How does a protein grip a surface made largely of acidic, polar and small side chains? Water already satisfies such groups, so a binder must replace the hydrogen bonds it displaces and find what nonpolar surface it can. That is the problem at this site on a DUF4352 domain-containing protein from Candidatus Pacearchaeota. Every structure and binding effect here is a computer prediction, with none measured.

Target sequence: MVEEGVTKFGKNIKLVCDDVNFEASYSAGTISIANTGNVPIFRVSLQMTTGGNYQTKDITEFSGGSSWPTNGLNQGGTFSGTIDVGSAEKIIVSPILIGTSAKGKKTFICGGQYGQELAV

Starting nanobody: QVQLVESGGGLVQAGGSLRLSCAASRRISSTNPMAWFRQAPGKEREFVAKISWVFGVATYGDSVKGRFTISRDNAEYLVYLQMDSLKPEDTAVYYCAAQKRSGYGTGPEDFAYWGQGTQVTVSS

The predicted pose of the binder on its target:
């Protein structure tokens, strides 16, 4: 059985990842994110890497991420929050989009080439 | 047409200073990271410095850290390179460049727009 895809703006949500543009910065325990494109960023995923291991969390899983806008970070918006990354050596920030599927709203992580690596 | 225009190059004695400027269209400079590269004769184009638009985060090549400072004037859509403690090894054509989007690296292949360059010559 082929599962129906997730769409946004009338197209497959994976293609919408090509249209996302954002700046990210991490400094002194604070992550900063600016939406410099016109696609709302529903959430961001943080992959925290230590040696050969990694852990992935949604930004809202951090106490400093609870202020992320409920309906996403819109065009021109910025976010800043204290994020405890533990002993991580690097962070990969990936946009999370929200779209529509046959069964309702569904999120999609724009991983791989769409993530941005930040040094800790 | 999209153009980046460098200025401020010239001849200076070792130990001196120069300030380069790059003017870009609002569309390019208002959303995307901008950078300086340089190329000496017979050498490959070398990354010098990059600055992001919103947060102003600067990244420097190892050979210029501590001596060069990249900055930008977002209101005037200008990017500057302040070059202090200049050495003869800094002699090169300096290029302004811009990325198509944030998050790209510091290799020449990560930049979509290039200026024509301005010559910097540092005499001993």
């Amino acid at each position: 059985m082929v599962e129906e895809g997730v769409t946004k703006f009338g197209k497959n949500i994976k293609l919408v990842c090509d249209d996302v543009n954002f700046e990210a910065s991490y400094s002194a325990g604070t992550i900063s994110i600016a939406n410099t494109g016109n696609v709302p960023i529903f959430r961001v995923s943080l992959q925290m890497t230590t040696g050969g291991n990694y852990q992935t969390k949604d930004i809202t899983e951090f106490s400093g991420g609870s202020s992320w806008p409920t309906n996403g970070l819109n065009q021109g918006g910025t976010f800043s929050g204290t994020i405890d990354v533990g002993s991580a050596e690097k962070i990969i920030v990936s946009p999370i989009l929200i779209g529509t599927s046959a069964k309702g709203k569904k999120t999609f992580i724009c991983g791989g080439q769409y993530g941005q690596e930040l040094a800790v | 047409q999209v153009q980046l225009v460098e200025s401020g190059g010239g001849l200076v004695q070792a130990g001196g200073s120069l300030r380069l400027s790059c003017a870009a269209s609002r569309r390019i400079s208002s959303t995307n990271p901008m950078a300086w590269f340089r190329q000496a004769p017979g050498k490959e184009r070398e990354f010098v410095a990059k600055i992001s638009w919103v947060f102003g985060v600067a990244t420097y090549g190892d050979s210029v850290k501590g001596r060069f400072t990249i900055s930008r004037d977002n209101a005037e859509y200008l990017v500057y390179l302040q070059m202090d403690s200049l050495k003869p090894e800094d002699t090169a054509v300096y290029y302004c460049a811009a990325q198509k989007r944030s998050g790209y690296g510091t290799g020449p292949e990560d930049f979509a727009y290039w200026g024509q360059g301005t010559q910097v010559t540092v005499s001993s």

Numbering runs sequentially along each chain, without an antibody scheme. Each variant edits the template, the best nanobody so far, and is compared with it.

Would S52L/F55R/R101K disrupt binding? In the binder's CDR2, S52 hydrogen-bonds to the target's E23, while F55 bonds to E23 through its backbone and rests against target E23, S25, S32, I33 and A34. In CDR3, R101 bonds to the backbone of target V20.

Prediction: Yes, severely. No reliable pose emerges. Putting a charge on a partly nonpolar patch may contribute, but the three edits cannot be separated.

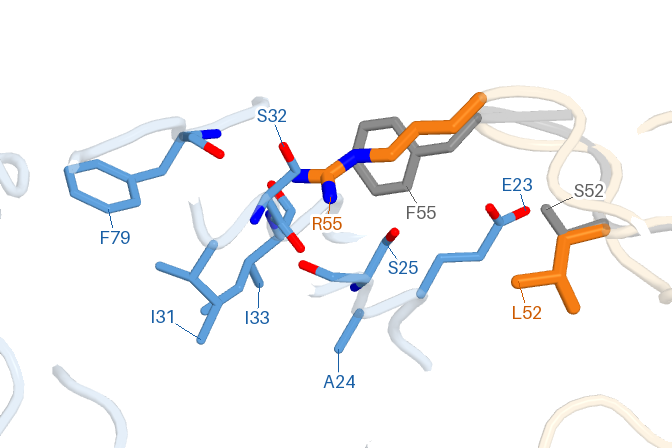
F55R and S52L overlaid on the earlier pose near target E23, S25, S32 and I33, with old side chains gray, new ones orange and target residues blue. The close-ups each come from a single predicted structure, whose polar contacts are dashed; the discussion ignores those that don't recur across predictions.

How should N32P compare with the template? This CDR1 asparagine only grazes the target's N21.

Prediction: Likely comparable. The proline makes no consistent contact, and there was apparently little to lose. The template stays.

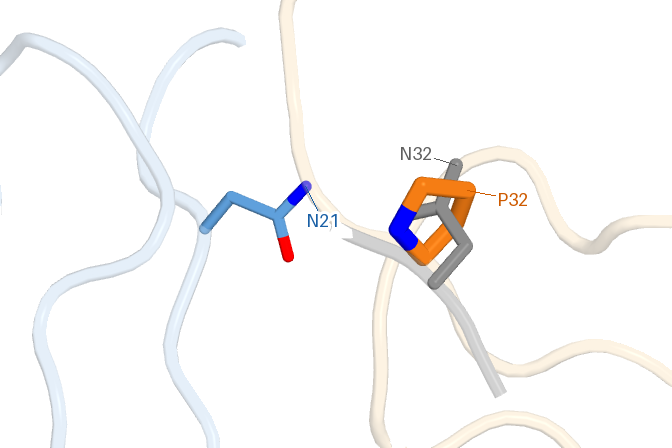
N32P beside target N21.

What is the expected effect of T31I/N32D/S52H? Binder T31 brushes target N21 and T36, N32 brushes N21, and S52 bonds to E23.

Prediction: Expected to diminish binding sharply, with no dependable pose. An added acid may be unwelcome on this acidic surface, or histidine may crowd position 52.

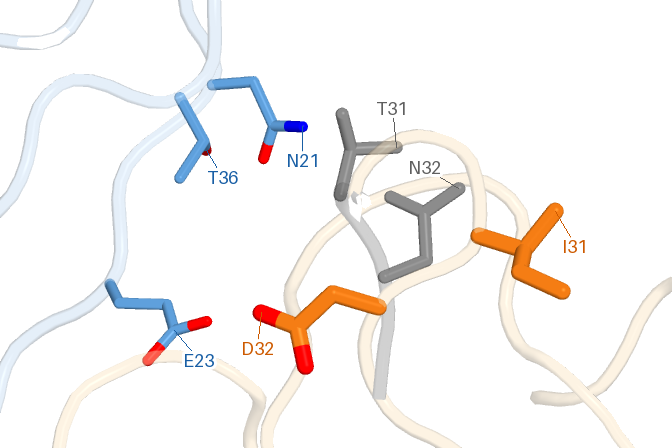
T31I and N32D overlaid on the earlier pose near target N21, E23 and T36.

Keep or cut P33Y/G103H? Binder P33, in CDR1, has no lasting target contact, and G103, in CDR3, just reaches the target's Q116.

Prediction: Keep; modelled binding improves, and this becomes the template. Y33 lies against target Q116 and hydrogen-bonds to it, while H103 only skims Q113. The pose shifts, bringing binder N32 onto target E23 and T36, and binder S102 trades its bond to N21 for one to the V20 backbone. Tyrosine's reach plausibly helps, though neither edit is tested alone.

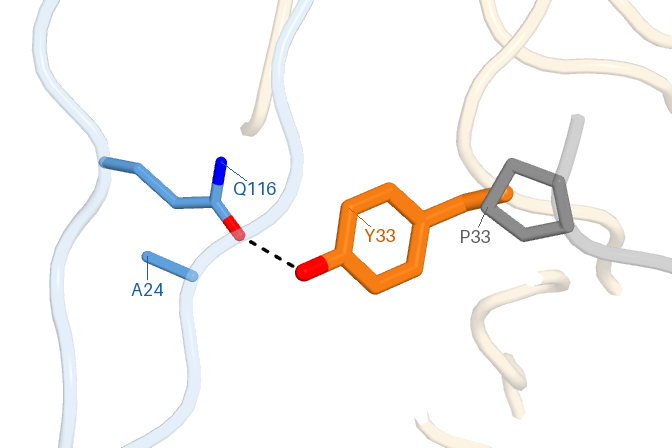
P33Y with target A24 and Q116.

Would N32P/S52G/R101Y disrupt binding? Binder N32 now touches target E23 and bonds to T36 and the F22 backbone. S52 bonds to target E23, and R101 bonds to the D18 backbone and forms a salt bridge with D19.

Prediction: No, computed binding strengthens, and all three edits enter the template. P32 nestles against target N21, F22 and E23, Y101 covers D19 and N21, and G52 hardly meets E23. Binder Y33 gains contact with target E23 and a bond to the A24 backbone, and S102 recovers its bond to N21. Close packing may be worth more here than the polar links given up. N32P was neutral earlier, so it may need this context or simply be a passenger.

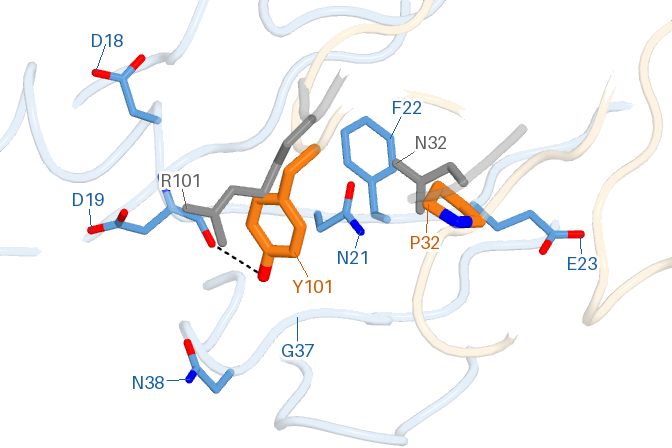
N32P and R101Y with target D18, D19, N21, F22 and E23.

Where should F55L stand against the template? The binder's phenylalanine covers target E23, S32, I33 and A34, and its backbone bonds to E23.

Prediction: Likely impaired. Leucine keeps the bond and reaches target A24 but leaves I33, while binder P32 loses touch with target F22. A flat ring probably fits this patch better than a branched chain.

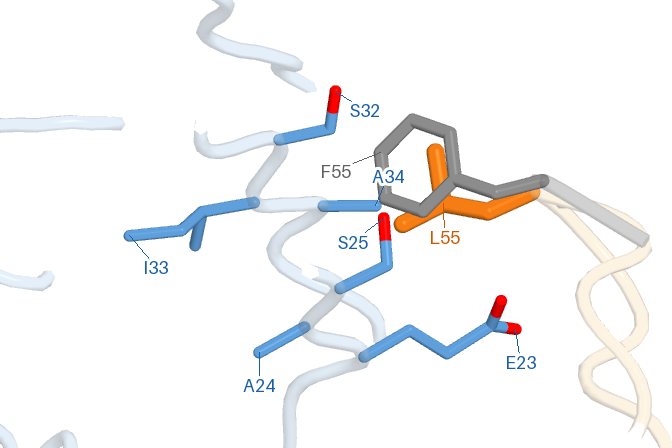
F55L with target E23, A24, S32, I33 and A34.

What should Y33M/V54Y/S102V do to binding? Binder Y33 engages target E23, A24 and Q116. V54 sits against E23 and A34, bonding to E23 through its backbone. S102 touches target D18 and bonds to C17, V20 and N21.

Prediction: Expected to weaken it greatly. The model cannot place the binder with confidence. Two hydroxyls disappear while a bulky ring arrives, and any of these changes could be responsible.

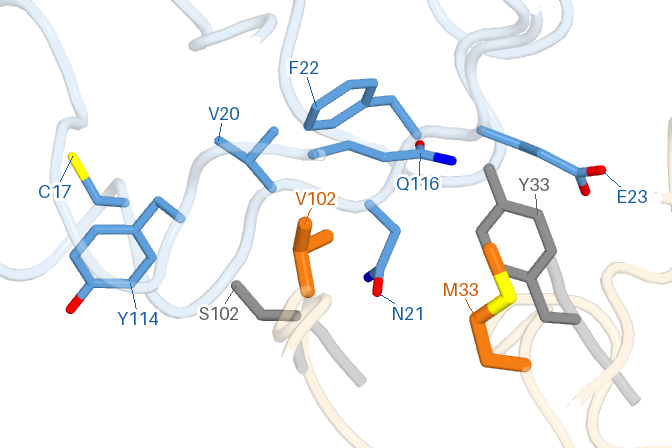
S102V and Y33M near target C17, V20, N21, E23 and Q116.

Is Y33V/F55N one to keep? Binder Y33 spans target E23, A24 and Q116, and F55 covers the patch around target I33.

Prediction: Cut; modelled binding is far worse, with no trustworthy pose. Shortening both aromatic side chains probably removes too much packing surface.

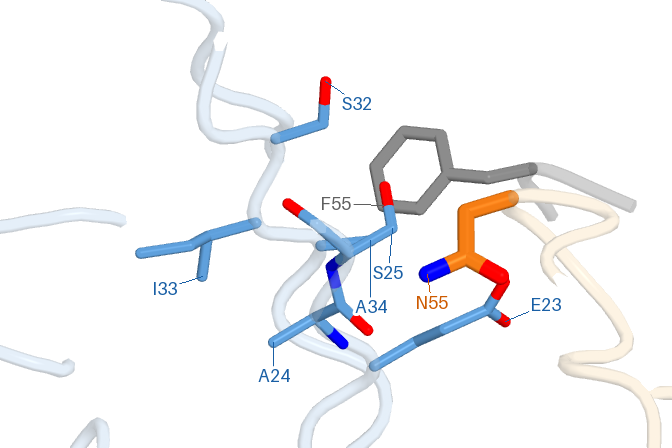
F55N overlaid on the earlier pose near target E23, S32, I33 and A34.

Would S29L disrupt binding? This CDR1 serine makes no regular contact with the target.

Prediction: No, computed binding improves, and L29 joins the template. Leucine makes no regular contact either, but its neighbor S30 gains a backbone bond to target N21, while binder S102 loses its bond to C17. The benefit seems indirect, perhaps through the loop's shape.

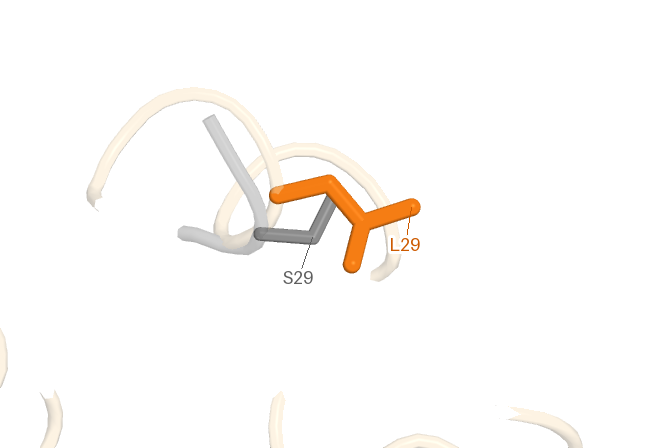
S29L, with no target residue close enough to draw.

How should F55I/V57Q/Y101M compare? Binder F55 occupies its patch around target I33, and V57 leans on S25. Y101 covers target D19, V20 and N21 and bonds to the D19 backbone.

Prediction: Likely impaired. I55 and Q57 retain their predecessors' partners, but M101 gives up the bond and target V20 while picking up D18. Binder S30 loses its bond to N21, and V54 its packing on E23. New bonds from binder G56 and S102 evidently do not compensate, perhaps because two rings are gone.

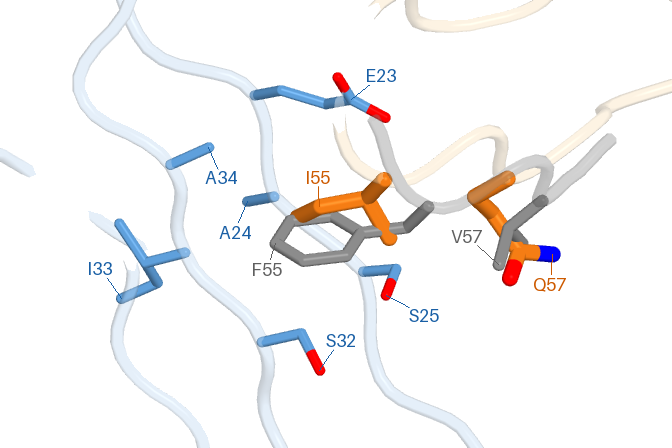
F55I and V57Q with target E23, S25, S32, I33 and A34.

What is the expected effect of F55E? The ring being replaced lies against target E23, S32, I33 and A34.

Prediction: Expected to diminish binding drastically. No credible pose remains. Glutamate likely both forfeits the ring's packing and repels the target's E23.

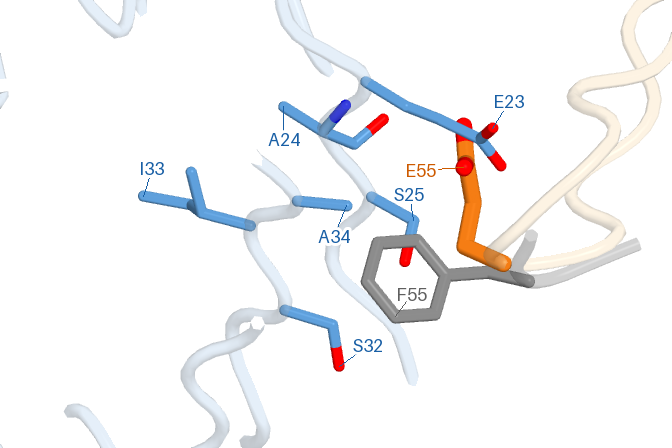
F55E overlaid on the earlier pose near target E23, S32, I33 and A34.

What is the call on F55V/S102P? Binder F55 covers that same patch, while S102 bonds to the backbone of target V20 and, through its own backbone, to N21.

Prediction: Cut; modelled binding falls steeply and the pose becomes uncertain. Valine may be too short, and proline has neither a hydroxyl nor a backbone NH to donate.

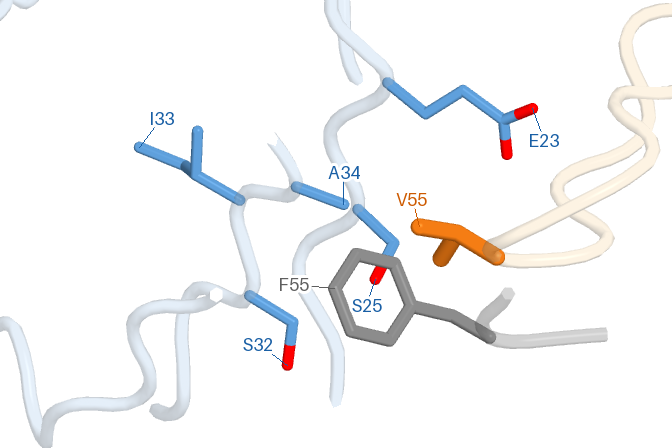
F55V with target E23, S25, S32, I33 and A34.

Would Y101K/Y104H disrupt binding? Binder Y101 lies along target D19, V20 and N21, bonding to the D19 backbone. Y104, also in CDR3, packs against target F22, Y114 and Q116 and bonds to N21 and the F22 backbone.

Prediction: Yes, badly. K101 forms a salt bridge with target D19 but loses V20 and the backbone bond. H104 keeps the packing partners and bonds to Q116 instead of N21 and F22. Even with added contacts from binder S102, an exposed charge pair seems a poor exchange for what the tyrosines provide.

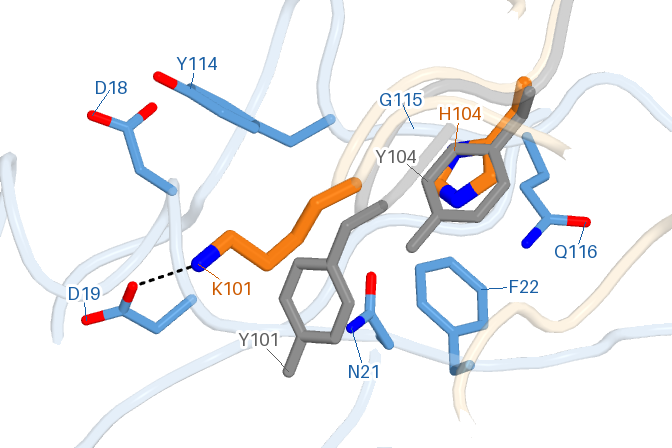
Y104H and Y101K with target D19, N21, F22, Y114 and Q116.

Where should G56A stand against the template? This CDR2 glycine makes only glancing contact with target E23.

Prediction: Likely impaired. Alanine's contact is just as faint, and binder S102 actually gains contact with target D18, so contacts do not explain the decline. The loop may need a backbone conformation that favors glycine.

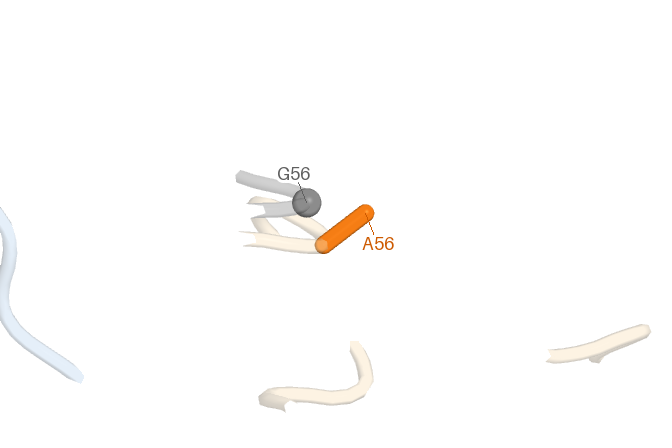
G56A, with no target residue close enough to draw.

What should S30N/F55M do to binding? Binder S30 bonds through its backbone to target N21, and F55 rests on E23, S32, I33 and A34.

Prediction: Expected to reduce it substantially. N30 loses the bond and scarcely reaches N21. M55, like leucine before it, touches target A24 but leaves I33. Either loss could matter.

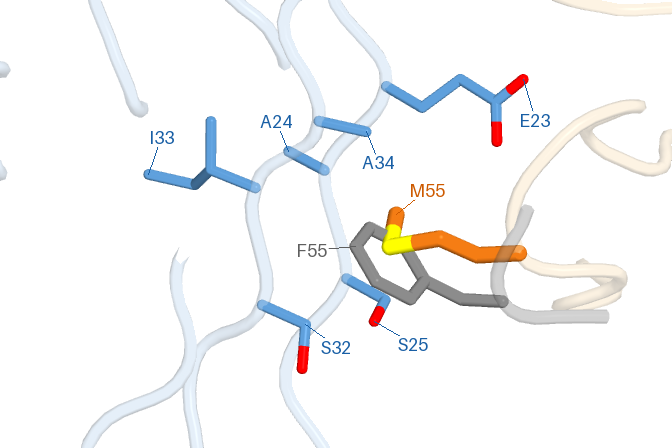
F55M with target E23, A24, S32, I33 and A34.

The best design carries S29L/N32P/P33Y/S52G/R101Y/G103H. It is predicted to bind far better than the start, with a confidently modelled interface.

Final nanobody: QVQLVESGGGLVQAGGSLRLSCAASRRILSTPYMAWFRQAPGKEREFVAKIGWVFGVATYGDSVKGRFTISRDNAEYLVYLQMDSLKPEDTAVYYCAAQKYSHYGTGPEDFAYWGQGTQVTVSS

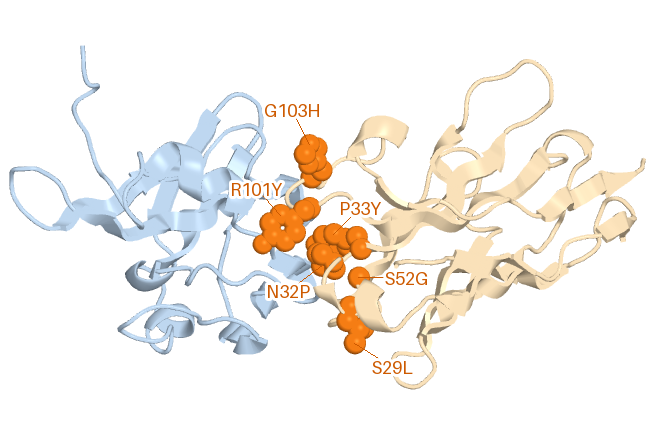
The final complex, target pale blue and binder pale orange, with side chains that differ from the start as orange spheres.

What does this target want? The predictions favor aromatic packing combined with hydrogen bonds along its D19 to A24 stretch. In CDR2, the backbones of binder W53, V54 and F55 hold target E23, and phenylalanine is the preferred cover for target S32, I33 and A34. Every variant replacing it fares worse, although only leucine and glutamate are tested alone.

The favored design also has tyrosines at binder positions 33, 101 and 104, offering both a ring and a hydroxyl to target Q116, D19 to N21, and F22, respectively. Compact P32 fits against target N21 to E23, while serines at binder 30 and 102 bond to N21 through their backbones. That evidence comes from combined edits, whereas leucine at binder 29 and glycine at 56 each have a single edit behind them.

The predictions argue against shrinking the aromatics, putting a charge at binder 55, adding bulk at 52 or 56, or replacing S102 with a nonpolar residue. Acidic as the site is, they give no reason to trade tyrosine packing for a salt bridge.